Interviewer: A tryptophan stands out at this site, on a strand of a putative enzyme related to lactoylglutathione lyase, from Actinomycetes. The binder is an antibody Fv, with each chain numbered sequentially.

The target: MKVLGIDNVFVPVGDFARAVEFYRDVLGFPVTKRFDQMSTALFQVGDETPGLGVGVADPPAGRQKVWFEVPDARAAAQELSVKGVRPLRPPFRIPTGWAFEIHDPWGNVLGFADYLGKPELGRRLGDGG

The starting heavy and light chains: VH: QVQLVQSGAEVKKPGSSVKVSCKASGGTFSDYVISWVRQAPGQGLEWMGGIELFLDMTNYAQKFQGRVTITADESTSTAYMELSSLRSEDTAVYYCAREDDESGGLAFWGQGTLVTVSS VL: DIVMTQSPDSLAVSLGERATINCKSSQSLYYDQFMIHDLAWYQQKPGQPPKLLIYWNDERASGVPDRFSGSGSGTDFTLTISSLQAEDVAVYYCQQSLDYPLTFGQGTKVEIK

Predicted structure:
């Protein structure tokens, strides 16, 4: 069986309008599709096909973490802090670079990591996508 | 090469405050994560708190919350730890330490500052 | 707070013999996303600041001799000195960095028998 990649990852949320505001406006993920009848939206994540989805659920928070690659995790943490979203602890060193975690409004864990220590293992910066 | 040089030993009376300095050289100071760790005579190591300078995030151990203030001055590349309402139990060597930006752990330590609180 | 417990409190070992120090955490230090353990080991000689030996459980810090190694997983960790040298007489501390406050073990004193 040939797999072409991960399609989308979904995060369970508690309120559709609040989730769209958080993921689109705070995190900066453009909306690609909305399914208002099902309280579901898809967001673009970077230049790749896989995206992030949100759907209203009860309970609203999942147990799995979603991790995103960014060019610079400390800079990303600073940008989110200006918007009122602070990590529970400062960005910390990992084998490939720096990382941090945040919670969305419902307690879903979202992680951000960079590859500044081992750029060859990360996505190429400056490829234009 | 990263070096951390701390201020000299101090003798203090109970109820007073002490402010220990930690001057950094080498590296980029704004990237530092600095911890303050103390060691009472004959005792182990105790983390008091730290500062992440890039985000200006401070964290304190609950035991010291309300008595400790950790700050930094980027223009002088110096971190500070101030401990107030001193007690005889606060007699210790106080260390500043920096996390390494290419590995985990507290790789760089100051020489330590002895603070003696005598009644 | 994550409690770090070392054993033994003191250890006497003949020169050239193996020294083994154990550290137990009150909760797992494994960070599965990055496949690391947030556990470090420090050496402290009298009148000196601590010196980082091991980080992420099994990575030696720069300039640390290869006779020092870390092992273990989850909540149980070990520092091994494969062939004790005279300069290895010190107190050794484990430390977790998974969660605040950062916490140290109580220390293990290593002496020459």
């Amino acid at each position: 069986m040939k797999v072409l990649g991960i399609d989308n990852v979904f995060v369970p949320v508690g309120d559709f309008a609040r989730a769209v505001e958080f993921y689109r406006d705070v995190l900066g993920f453009p909306v690609t599709k909305r399914f208002d009848q099902m309280s579901t939206a898809l967001f673009q994540v970077g230049d790749e096909t896989p995206g992030l989805g949100v759907g209203v659920a009860d309970p609203p928070a999942g147990r799995q973490k979603v991790w995103f690659e960014v060019p610079d995790a400390r800079a990303a943490a600073q940008e989110l802090s200006v918007k009122g979203v602070r990590p529970l602890r400062p960005p910390f060193r990992i084998p490939t670079g720096w990382a941090f975690e945040i919670h969305d409004p419902w307690g879903n864990v979202l992680g951000f990591a960079d590859y500044l220590g081992k750029p060859e293992l990360g996505r190429r910066l400056g490829d234009g996508g | 090469q990263v070096q951390l040089v701390q201020s000299g030993a101090e003798v203090k009376k109970p109820g007073s405050s002490v402010k220990v300095s930690c001057k950094a050289s080498g590296g980029t100071f704004s990237d530092y994560v600095i911890s303050w760790v103390r060691q009472a005579p004959g005792q182990g190591l105790e983390w008091m708190g730290g500062i992440e300078l890039f985000l200006d995030m401070t964290n304190y151990a609950q035991k010291f919350q309300g008595r400790v203030t950790i700050t930094a001055d980027e223009s002088t590349s110096t971190a500070y730890m101030e401990l107030s309402s001193l007690r005889s139990e606060d007699t210790a060597v106080y260390y500043c330490a920096r996390e390494d930006d290419e590995s985990g752990g507290l790789a760089f330590w100051g020489q330590g500052t002895l603070v003696t609180v005598s009644s | 707070d994550i409690v770090m417990t070392q054993s033994p409190d003191s250890l006497a070992v003949s020169l050239g013999e193996r020294a083994t120090i154990n550290c137990k955490s009150s909760q797992s230090l494994y960070y599965d996303q990055f496949m690391i353990h947030d556990l470090a080991w420090y050496q402290q000689k009298p009148g000196q600041p601590p010196k980082l030996l091991i980080y992420w459980n099994d990575e030696r810090a720069s300039g640390v001799p290869d006779r020092f190694s870390g092992s273990g997983s989850g909540t149980d960790f070990t520092l091994t000195i494969s062939s004790l040298q005279a300069e290895d007489v010190a107190v050794y501390y484990c430390q977790q960095s998974l969660d605040y406050p950062l916490t140290f073990g109580q220390g293990t004193k290593v002496e020459i028998k």

What meets that tryptophan?

Designer: Light Y31, Q33 and F34 gather around it, at target W67. The heavy chain covers a nearby helix, and both chains reach target residues 89 to 95. All structures and effects on binding here come from calculation, not measurement.

Interviewer: The starting design is our baseline. What happens with light Q33I, L98E and D99Y?

Designer: Predicted affinity decreases sharply. Light Q33 lies against target W67, light L98 hydrogen-bonds to target R89 through its backbone, and light D99 grazes that arginine. The model cannot place the variant reliably, so no single change can be blamed.

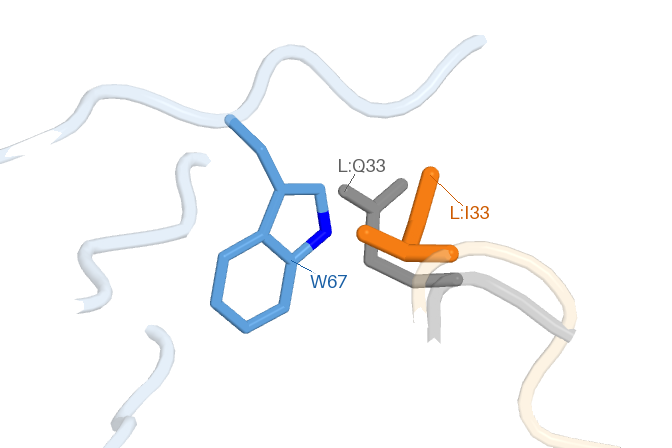
Light Q33I beside target W67, with the old side chain gray, the new one orange and the target blue. The close-ups each come from a single predicted structure, whose polar contacts are dashed; the text counts only contacts that most of the models share.

Interviewer: And light Q33Y and D99S with heavy S103T?

Designer: That step is disfavored by the calculation. Light Y33 still rests on target W67, while light S99 and heavy T103 only brush target R89 and R93, like their predecessors. These contacts don't explain the loss.

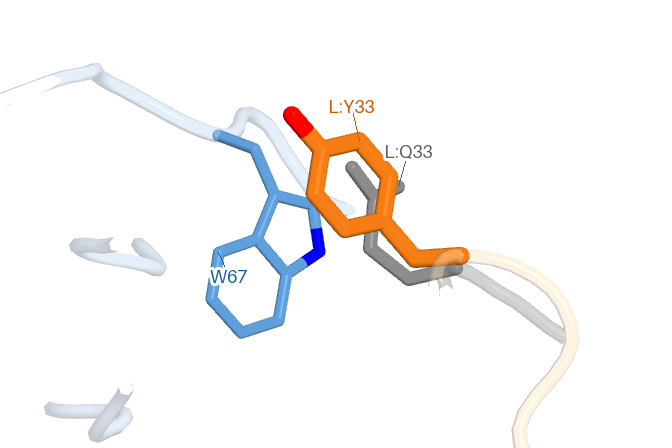
Light Q33Y next to target W67.

Interviewer: What about heavy D31E with light F34K?

Designer: The pair is predicted to be severely damaging, and no dependable binding arrangement emerges. Heavy D31 is peripheral, near target R74, but light F34 in CDR-L1 nestles among target W67, F92, I94, A99 and A113. Putting a charge into that hydrophobic patch is the likelier cause.

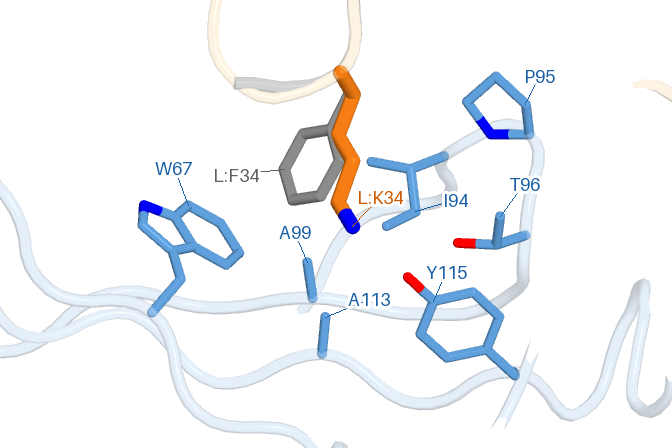
Light F34K with target residues including W67, I94, A99 and A113.

Interviewer: How do heavy N59S and light L98G fare?

Designer: They are predicted to be tolerated, with no real gain, so the baseline stays. Heavy 59 still skims target P90, and light G98 keeps the bond to target R89, which needs only backbone. Heavy E102 loses its backbone bond to target R93 at no evident cost.

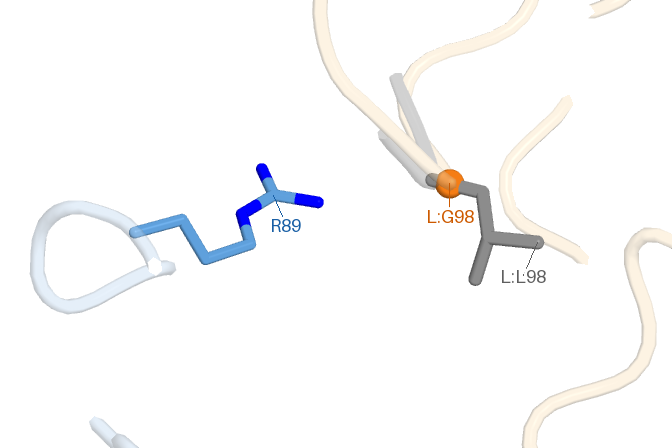
Light L98G near target R89.

Interviewer: Take light I36P and Y100K.

Designer: The design is far less likely to bind, by the model, and its position becomes uncertain. In the baseline, light I36 leans on target P95, and light Y100 covers target R89 and P90. Proline may distort CDR-L1, while lysine would replace a flat ring with a positive charge beside an arginine.

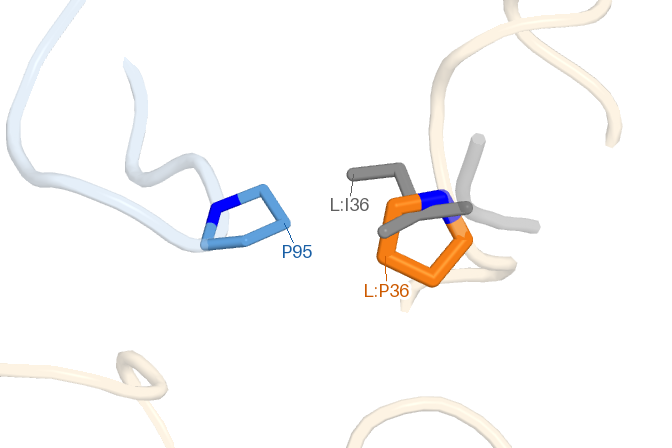
Light I36P beside target P95.

Interviewer: What of heavy L55F with light I36V and L98V?

Designer: Predicted affinity decreases. Heavy L55 in CDR-H2 fits against target A77, Q78 and P91, where phenylalanine may be too bulky. The valines alter residues touching target P95 and R89. With no trustworthy placement of the variant, I can't separate their effects.

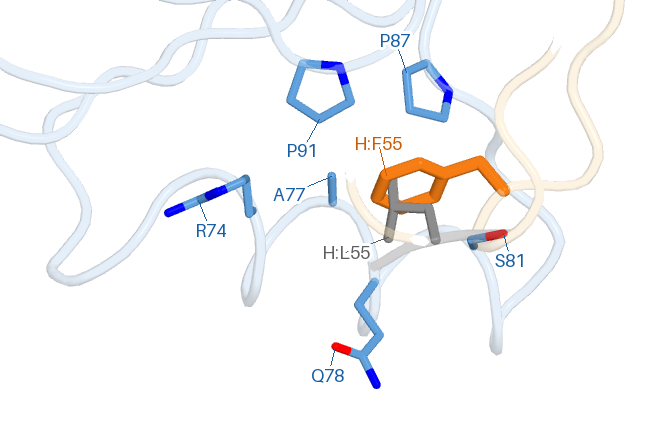
Heavy L55F among target residues including A77, Q78 and P91.

Interviewer: Suppose we combine heavy E102R with light F34G and Y100H.

Designer: The calculation disfavors that. Glycine leaves the hydrophobic patch nearly empty, light H100 hardly reaches target R89 and P90, and heavy R102 loses the backbone bond to target R93. Light Y31 picks up target I94, and heavy M57 trades target R89 for R86, but that apparently cannot replace the lost aromatic packing.

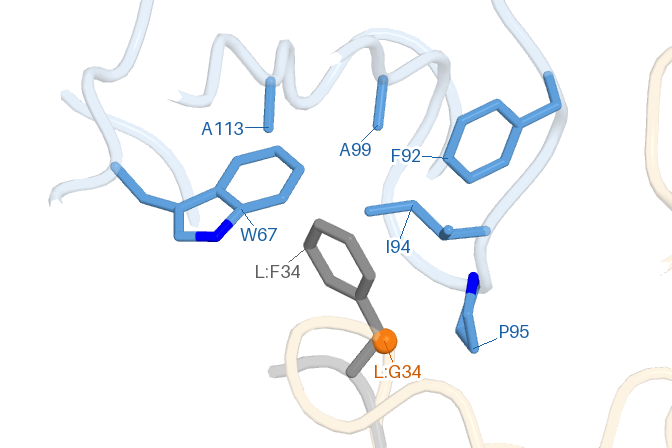
Light F34G with target W67, F92, I94, P95, A99 and A113.

Interviewer: And light F34K alongside light I36T?

Designer: Predicted affinity falls steeply, and the model finds no convincing fit. Both changes put polar groups where nonpolar side chains meet the target, around W67 and at P95. Lysine at light 34 has now accompanied a large loss with different partners, which strengthens the suspicion against it.

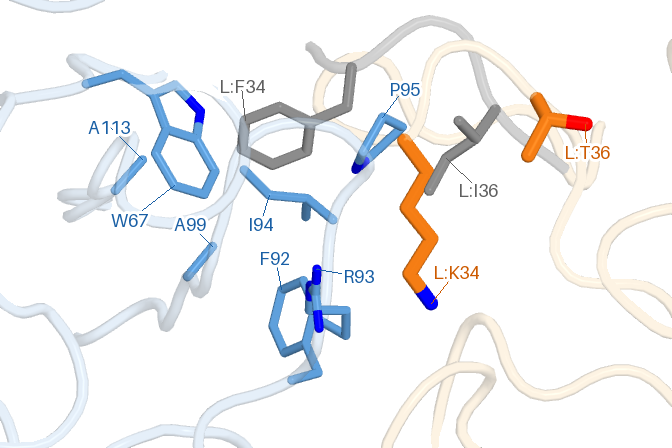
Light F34K and I36T near target residues including W67, I94 and P95.

Interviewer: What does heavy D31E do with heavy F54A?

Designer: Together they are predicted to be damaging. Heavy E31 gains a salt bridge to target R74. But heavy F54 lies across the target helix at R74, A75 and Q78, and alanine keeps only a faint touch on Q78. The ring seems worth more than the new charge pair.

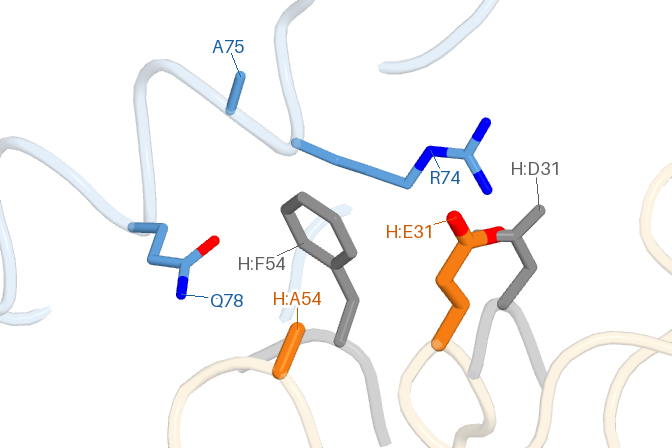
Heavy F54A and D31E beside target R74, A75 and Q78.

Interviewer: Next, light F34Y and L98P?

Designer: The calculation strongly disfavors them and leaves the binding geometry unresolved. Tyrosine brings a hydroxyl to the hydrophobic patch, while proline constrains the CDR-L3 backbone that bonds to target R89. Either could be responsible.

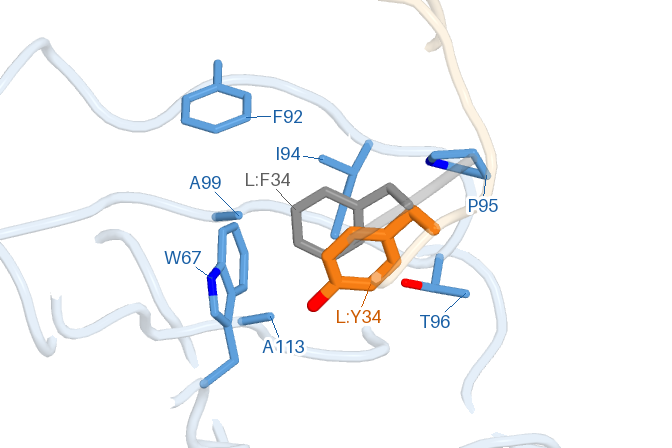
Light F34Y among target residues including W67, F92 and I94.

Interviewer: And heavy L55R with light F34W?

Designer: By the model, this version is much less likely to bind, and it has no reliable orientation. Tryptophan may overfill the space phenylalanine occupies beside target W67. Arginine replaces a nonpolar contact with target A77 and P91, and could be repelled by nearby target R74.

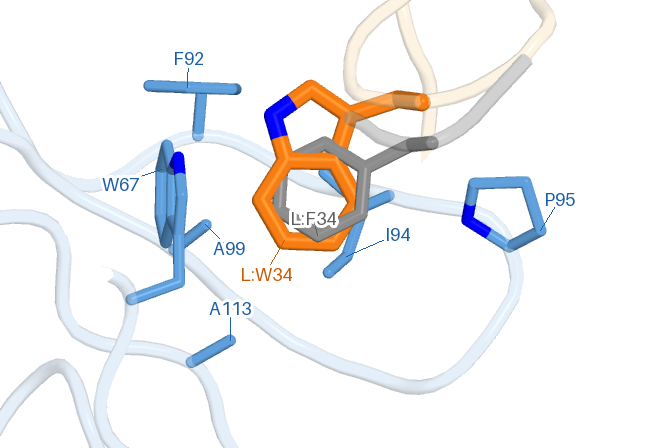
Light F34W with target residues including W67, F92 and I94.

Interviewer: How about heavy T58I with light D38Y and L98R?

Designer: Predicted affinity increases, and this becomes the baseline. Light D38 has no stable target contact, whereas tyrosine reaches far enough to hydrogen-bond to the backbone of target R93. Light R98 preserves its backbone bond to target R89, and heavy 58 stays out of the interface. The tyrosine is the most plausible contributor, though it isn't isolated.

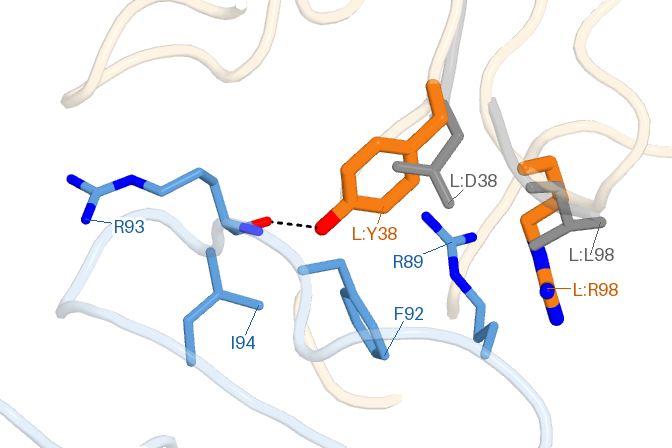
Light D38Y and L98R with target R89, F92, R93 and I94.

Interviewer: From there, heavy E99R and D101E?

Designer: These CDR-H3 changes are predicted to be neutral and aren't kept. Heavy 99 goes from no steady contact to a hydrogen bond with the backbone of target P91. Heavy 101 swaps its backbone bond to target R93 for a salt bridge with target R74. Light Y38 gains contact with target F92, but light R98 sits near the like charge of target K65, so gains and costs may cancel.

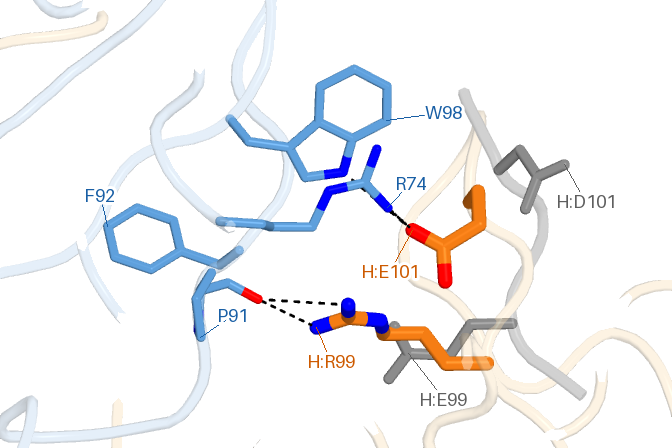
Heavy D101E and E99R near target R74, P91, F92 and W98.

Interviewer: What follows from heavy L55V and light I36V?

Designer: They are predicted to be advantageous, and both join the baseline. Light V36 still touches target P95. Heavy V55 leaves target A77 and Q78 for R74 while keeping P91. Heavy E52 now reaches target P91 too, and heavy F54 exchanges packing against target Q78 for a backbone hydrogen bond. Light Y38 meets target F92, while heavy M57 lets go of target R89. The smaller side chain may let CDR-H2 settle better.

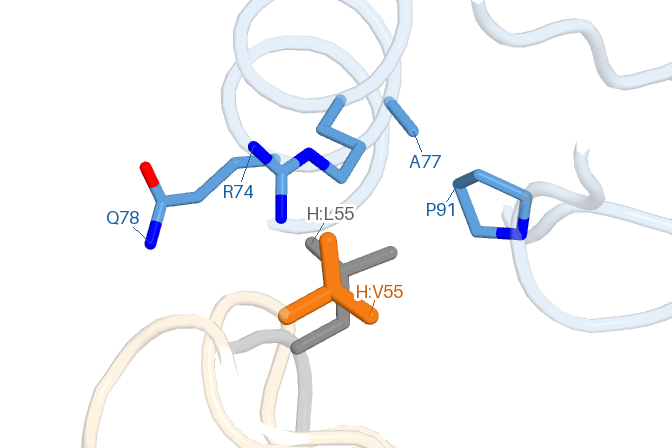
Heavy L55V beside target R74, A77, Q78 and P91.

Interviewer: And heavy V33D with heavy V55L?

Designer: Predicted affinity decreases. Leucine returns to target A77 and Q78, and the earlier CDR-H2 packing comes back, without the heavy F54 backbone bond or the heavy E52 contact with target P91. That fits a preference for valine. However, heavy D33 also loses valine's slight contact with target R93 and W98, and a baseline salt bridge between heavy E99 and target R93 disappears, so the cause may be shared.

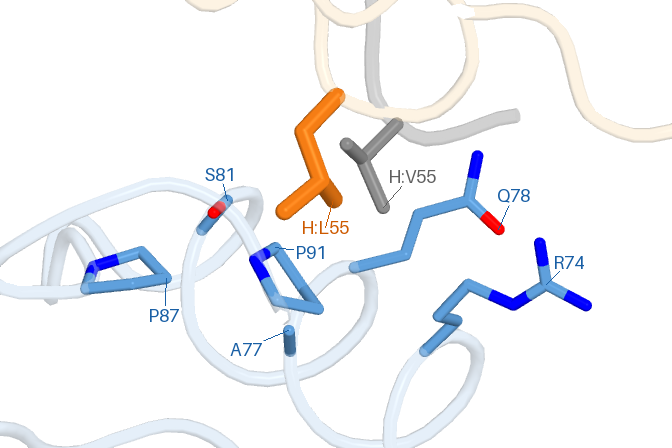
Heavy V55L with target residues including R74, A77, Q78 and P91.

Interviewer: Which design comes out best overall?

Designer: The one carrying heavy L55V and T58I with light I36V, D38Y and L98R. The calculation strongly favors it over the start, although confidence in its interface is only moderate.

Its sequences: VH: QVQLVQSGAEVKKPGSSVKVSCKASGGTFSDYVISWVRQAPGQGLEWMGGIELFVDMINYAQKFQGRVTITADESTSTAYMELSSLRSEDTAVYYCAREDDESGGLAFWGQGTLVTVSS VL: DIVMTQSPDSLAVSLGERATINCKSSQSLYYDQFMVHYLAWYQQKPGQPPKLLIYWNDERASGVPDRFSGSGSGTDFTLTISSLQAEDVAVYYCQQSRDYPLTFGQGTKVEIK

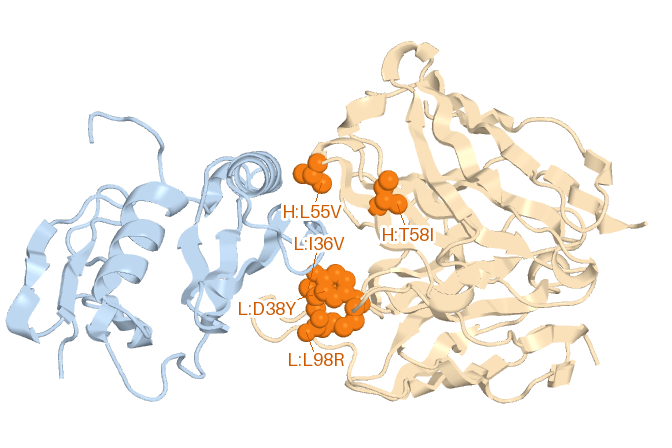
The whole final complex, with the target pale blue, the binder pale orange and side chains that differ from the start as orange spheres.

Interviewer: So what does this target want from a binder?

Designer: The predictions favor phenylalanine at light 34 in the patch around target W67, F92 and I94, supported by light Y31 and Q33. They favor aromatic rings at heavy 54, against the helix, and light 100, over target R89 and P90. Compact nonpolar residues suit heavy 55 and light 36, and tyrosine at light 38 reaches the backbone of target R93. Acidic heavy D31 and E99 pair with target R74 and R93, while light 97 and 98 hold target R89 through their backbone.

The calculations argue against replacing light F34, stripping those rings, enlarging heavy 55 or putting proline at light 36 or 98. Since the changes all come in groups, each preference remains an inference.